The target was a bacterial glyoxalase/bleomycin resistance/dioxygenase family protein.

Target sequence: MATLKTHVSLNVTDLHKSVTFYQAMFGMSPVKYKADYAKFDLANPPLNLTLELNPNMQSGGTLSHLGVQVETTEDVQAQIKRFQAAGLEVLEEKNTHCCYAIQDKVWVSDPDGNRWEVFVVNIEDTAPEMNLKITDNSQQESNTVTSSCCG

Starting minibinder sequence: SNYTPEEIEEMRPYGRQLAENVLANFKKKGIEPTYETAMKHKEDLLEAGFDPVVAALFLEAMEEKLQ

Computed backbone of the complex, before any changes:
Amino acid sequence: MATLKTHVSLNVTDLHKSVTFYQAMFGMSPVKYKADYAKFDLANPPLNLTLELNPNMQSGGTLSHLGVQVETTEDVQAQIKRFQAAGLEVLEEKNTHCCYAIQDKVWVSDPDGNRWEVFVVNIEDTAPEMNLKITDNSQQESNTVTSSCCG
Amino acid sequence: SNYTPEEIEEMRPYGRQLAENVLANFKKKGIEPTYETAMKHKEDLLEAGFDPVVAALFLEAMEEKLQ
């Protein structure tokens, strides 16, 4: 059976900063690391991510963000701990309505400004049922945070 | 550790960059960079699941920056 793997190549302005960011993201070292190039080869998720040094890179483009979907809220919390230990600032969102779902997630930005989310989907397809009394009314503030993200 | 000396040298730039990131974060939070705060942060790296060799290289890089 053929195994599929997503490939993403990023231009980066500072290779060492970006390698350190993606080491913290994925919990592994690159399988190739040269003066102008690095490669991460992941089995979970199945991803071939390459970083190509381009110190003259211009900002801008059509990419909104990138993401990794995880299985549990505990996975999101473990990832937050890793990012914070690596000295990164994070934005955590709990119980966020996004794309007809309720999600827990964390956001980080790589050194060149690419936004990454690490998220779990807790409730899928929520549009008609969101008005049910699933939560205590006294806790509504955690359920009203607006997010513009969809993983 | 099971790493060869060559593999450790490949990891050393990661330790240096981690130290730069953590120092920048210390500055934002008003944490004084000292040997003691660096040692405490090495423990935070270990608790977060970082490789012990990477955490040791982090501390080595912090010591260089504190000199």

Every structure and outcome here reflects how a predictive model saw the interface, and none was measured in a lab.

## Candidate 1: positions 25 and 28

The first candidate, Asn25→Ala/Lys28→Arg, was predicted to improve binding and became the running best. On the binder's first helix, Ala25 still rested against target Gly87. Arg28 kept lysine's salt bridge to target Glu89 and added a hydrogen bond to the Gly87 backbone, plausibly because arginine's broad tip can serve several partners. Binder Gln17 also gained a hydrogen bond to target Thr20. Neither mutation could be credited alone.

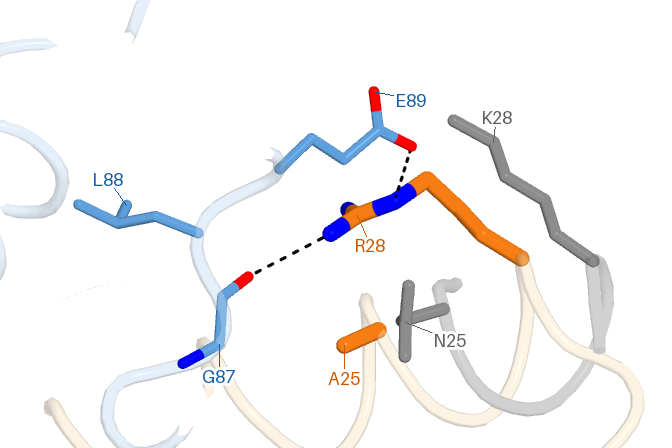
Asn25→Ala/Lys28→Arg, with old side chains in gray, new ones in orange, and target Gly87, Leu88 and Glu89 in blue. Dashes in these pictures mark polar contacts in a single prediction; the description keeps to bonds found in a majority of the models.

## Candidate 2: position 48

With Ala48→Lys, on the second helix, computed binding went down sharply. Alanine had nestled against target Lys81, whereas the mutant could not be placed reliably. A long, positive side chain probably suited neither the space nor the charge there.

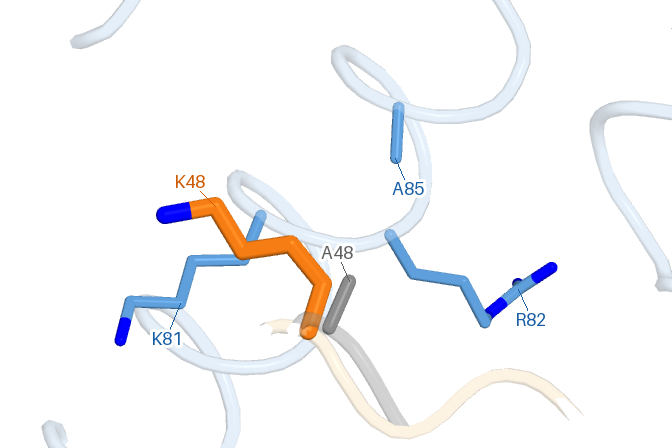
Ala48→Lys laid onto the earlier pose, beside target Lys81, Arg82 and Ala85.

## Candidate 3: position 14

Tyr14→Phe outperformed the running best in silico and was carried forward. Tyrosine, on the first helix, had lain against target Gly27, while phenylalanine met Thr20 and Gln23. Removing the hydroxyl may have let the ring settle against that target helix. Binder Gln17 lost its hydrogen bond to Thr20 but reached target Lys17, and binder Phe50 gained contact with target Ala24.

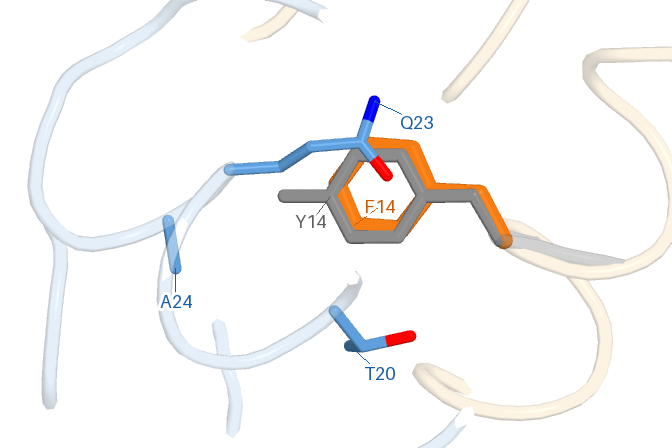
Tyr14→Phe near target Thr20, Gln23 and Ala24, with the old binder laid onto the new pose.

## Candidate 4: positions 17 and 28

Gln17→Lys/Arg28→His made the modelled interaction much weaker. The new lysine kept contact with target Thr20 but not target Lys17, perhaps through charge repulsion. Histidine, shorter and mostly neutral, held none of arginine's links to target Gly87 and Glu89. Binder Ala48 also lost its packing against target Arg82.

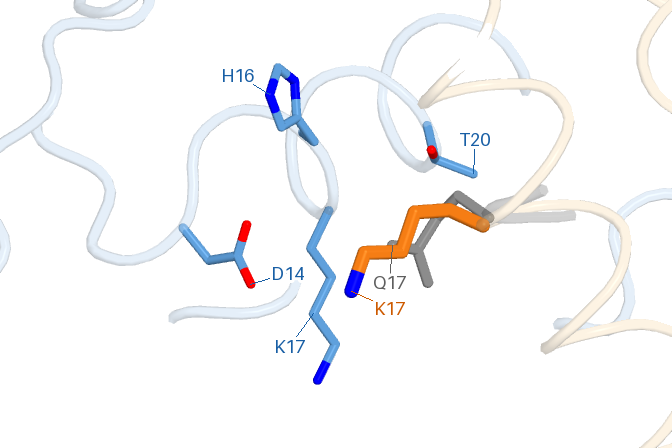
Gln17→Lys beside target Asp14, His16, Lys17 and Thr20.

## Candidate 5: position 28

Arg28→Gly was predicted to impair binding. Without a side chain, this position lost both the salt bridge to target Glu89 and the hydrogen bond to Gly87. That suggested arginine's contacts were useful, although glycine may also have loosened the helix.

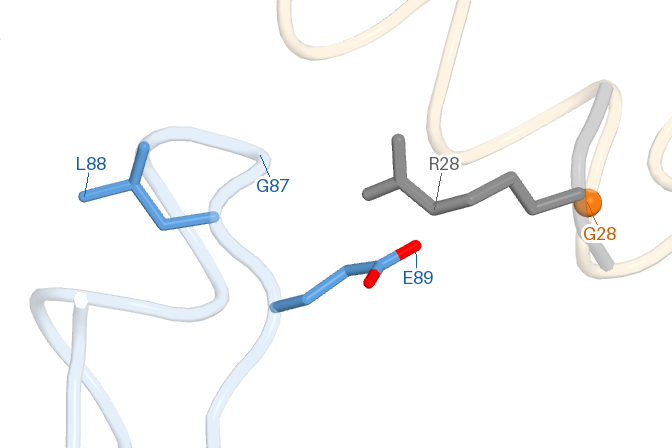
Arg28→Gly near target Gly87, Leu88 and Glu89.

## Candidate 6: positions 14 and 22

Next came Phe14→Leu/Val22→His, expected to be a far weaker binder. Leucine met target Val19 and Tyr33 in place of Thr20 and Gln23. Valine had grazed target Ala85 through Gly87, and histidine found no lasting partner. Binder Asn21 gained a hydrogen bond to the target's Ala86 backbone, but Ala25 and Arg28 let go of target Gly87, suggesting a disturbance along the first helix.

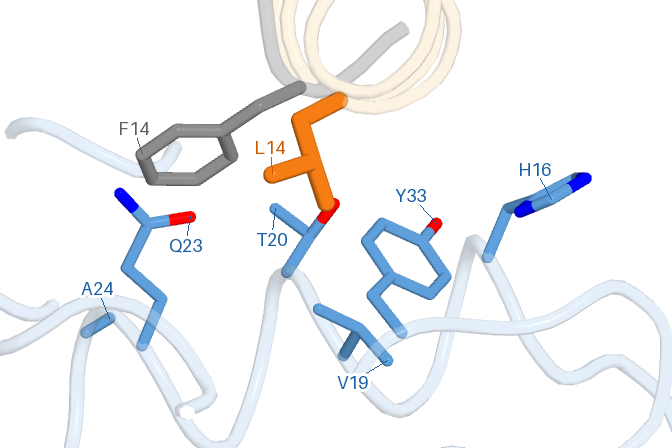
Phe14→Leu among target residues including Val19, Thr20, Gln23 and Tyr33.

## Candidate 7: positions 44 and 49

With Asp44→Leu/Gly49→Ala, computed binding went up, and both mutations joined the running best. In the loop after the second helix, Gly49 had only brushed target Arg82, whereas Ala49 formed a hydrogen bond to it through its own backbone. Leu44, like the aspartate, hardly reached target Ala85. Alanine may have steadied the loop, and leucine may have favored the helix, but their effects were not separated.

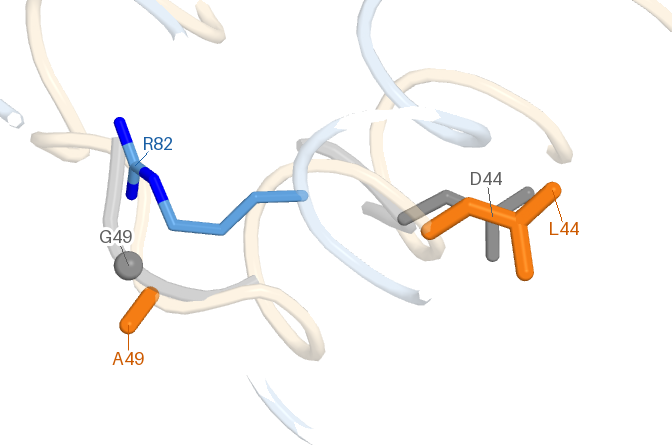
Asp44→Leu/Gly49→Ala, shown with target Arg82.

## Candidate 8: positions 17 and 28

Gln17→Tyr/Arg28→Gly underperformed badly in silico. Glutamine had lain against target Lys17 and Thr20, and arginine had held Gly87 and Glu89; now the binder had no dependable placement. Arg28→Gly alone had cost less, hinting that the bulky tyrosine added to the damage, though that comparison involved an earlier running best.

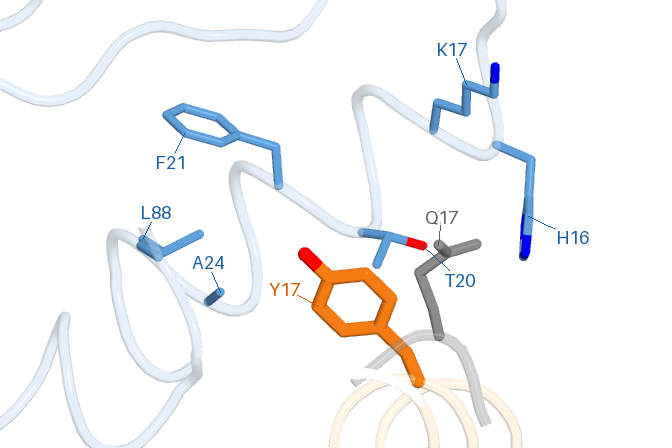
Gln17→Tyr among target residues including His16, Lys17, Thr20 and Phe21.

## Candidate 9: position 41

His41→Ile was predicted to impair binding severely. This second-helix histidine had leaned on target Ala85 and hydrogen-bonded to its backbone. With isoleucine, the arrangement of the complex became uncertain, possibly because a hydrocarbon side chain cannot supply that bond.

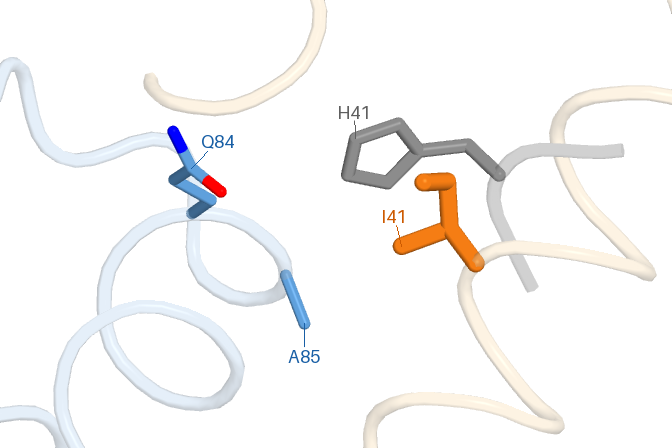
His41→Ile beside target Gln84 and Ala85.

## Candidate 10: positions 21 and 28

After Asn21→Ser/Arg28→Lys, the modelled interaction got much weaker. Asparagine had only skimmed the target, while serine hydrogen-bonded to its Ala86 backbone. Lysine kept the salt bridge to target Glu89 but lost arginine's packing there and its bond to Gly87.

Other contacts shifted too. Binder Phe14 traded target Thr20 for Gly27, binder Gln17 traded target Lys17 for Gln23, and binder Glu20 gained a hydrogen bond to target His16. The binder's Ala48 backbone lost its bond to target Arg82. The new hydrogen bonds apparently did not repay the losses.

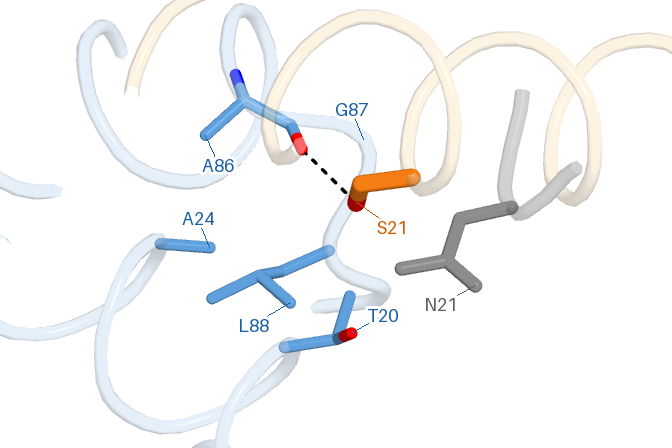
Asn21→Ser near target Thr20, Ala24, Ala86, Gly87 and Leu88.

## Candidate 11: positions 44 and 50

Leu44→Met/Phe50→Tyr sent computed binding steeply down. Position 44 stayed at the fringe of target Ala85. In the binder's loop, tyrosine remained against target Arg82 and added a hydrogen bond to its backbone, but gave up phenylalanine's contact with target Ala24. This pair alone could not show which mutation was responsible.

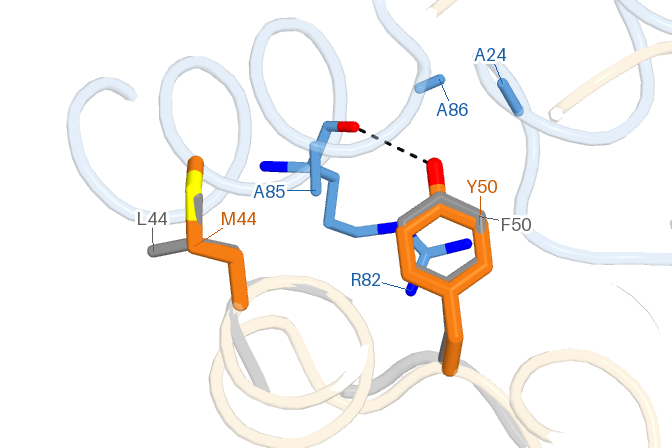
Leu44→Met/Phe50→Tyr with target Ala24, Arg82, Ala85 and Ala86.

## Candidate 12: position 44

Leu44→Met by itself was expected to give a much weaker binder, so the previous loss need not have come from tyrosine. Methionine, like leucine, only grazed target Ala85. Binder Asn21 even gained a hydrogen bond to the backbone of target Ala86, a residue that binder Phe50 now touched as well. The contacts did not explain this result.

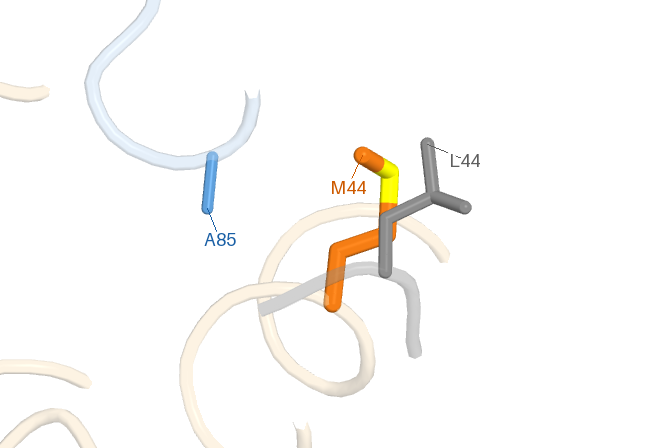
Leu44→Met beside target Ala85.

## Candidate 13: position 49

Ala49→Tyr underperformed the running best in silico. The hydrogen bond from this residue's backbone to target Arg82 gave way to a glancing contact. Perhaps the large ring kept the loop from presenting its backbone at a suitable angle.

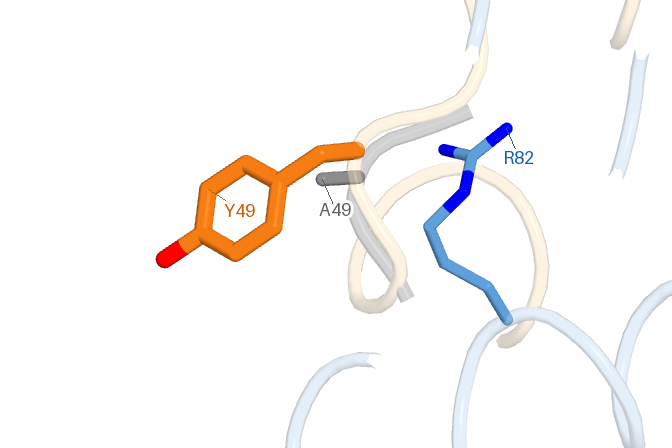
Ala49→Tyr next to target Arg82.

## Candidate 14: positions 18 and 48

Leu18→Gly/Ala48→Thr greatly weakened the modelled interaction, and the binder sat differently on the target. Leucine had covered target Thr20 and Ala86, while alanine had fitted against Lys81 and Arg82, its backbone bonded to the latter. Neither replacement held a stable contact. Lost nonpolar surface on the first helix and crowding by a branched side chain on the second were both plausible causes.

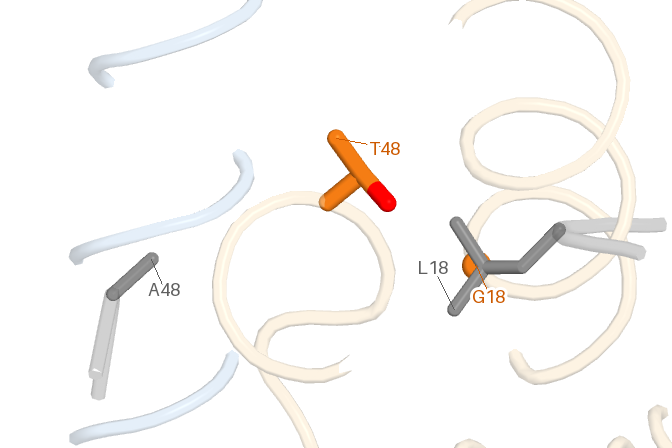
Leu18→Gly/Ala48→Thr, with the old binder laid onto the new pose and no target residue near enough to draw.

## Candidate 15: position 45

Leu45→Met, on the second helix, was predicted to impair binding substantially. Both side chains lay against target Ala85, while binder Phe50 switched from target Ala24 to Ala86. Leucine may have helped position that ring, but such modest contact changes did not fully explain the loss.

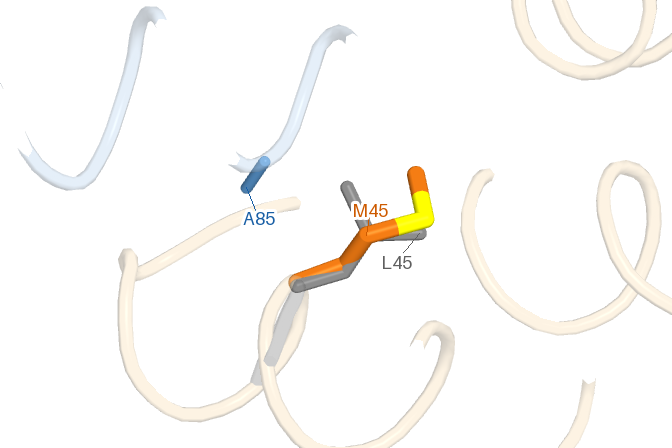
Leu45→Met near target Ala85.

## Candidate 16: position 50

With Phe50→Val, computed binding fell a long way. The ring had spanned target Ala24 and Arg82, and the smaller valine reached neither consistently. The backbones of binder Ala48 and Ala49 lost their hydrogen bonds to Arg82, and binder Phe14 left target Thr20. The ring therefore seemed to support contacts well beyond its own.

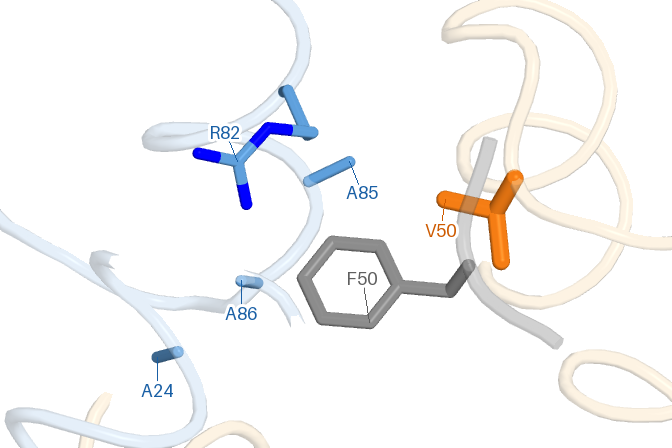
Phe50→Val among target Ala24, Arg82, Ala85 and Ala86.

## Candidate 17: positions 18 and 48

Leu18→Arg/Ala48→Gly was expected to be a far weaker binder. Where leucine had met target Thr20 and Ala86, and alanine had met Lys81 and Arg82, there was now no trustworthy arrangement to inspect. Arginine may have brought charge into a largely nonpolar contact, and glycine may have cost both packing and helix stability.

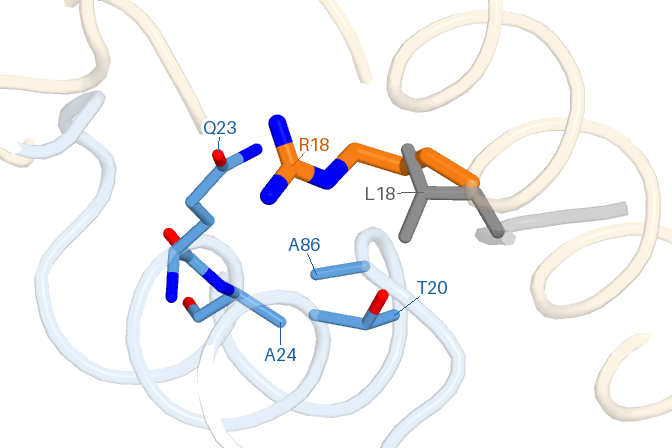
Leu18→Arg near target Thr20, Gln23, Ala24 and Ala86.

## What the predictions favored

The best design in this ranked series was candidate 7, carrying Tyr14→Phe/Asn25→Ala/Lys28→Arg/Asp44→Leu/Gly49→Ala. It was predicted to bind far better than the start, and its interface was modelled with confidence.

Final sequence: SNYTPEEIEEMRPFGRQLAENVLAAFKRKGIEPTYETAMKHKELLLEAAFDPVVAALFLEAMEEKLQ

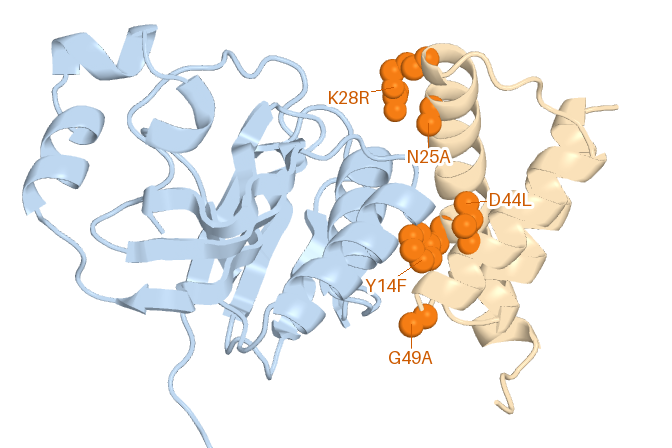
The final complex, with the target in pale blue, the binder in pale orange, and side chains that differ from the start as orange spheres.

So what did this target want from a binder? Along the binder's first helix, the predictions favored phenylalanine at 14 against target Thr20 and Gln23, neutral glutamine at 17 beside target Lys17, and nonpolar leucine at 18 between target Thr20 and Ala86. Facing the target's loop, they favored a small alanine at 25 together with arginine at 28, which reached both Glu89 and the Gly87 backbone.

On the binder's second helix and the loop beyond it, they favored a hydrogen-bonding histidine at 41 and leucine at 45, both against target Ala85. Small alanines at 48 and 49 offered their backbones to target Arg82, and phenylalanine at 50 bridged that residue and target Ala24. Leucine was also preferred to methionine at 44, despite making little contact.

The predictions argued against lysine at binder position 48, a large ring at 49, a small valine at 50, isoleucine at 41, glycine at 28, and even the seemingly mild change to methionine at 44 or 45. The preferences at 17, 18 and 25 were less certain, because those positions only ever changed alongside another.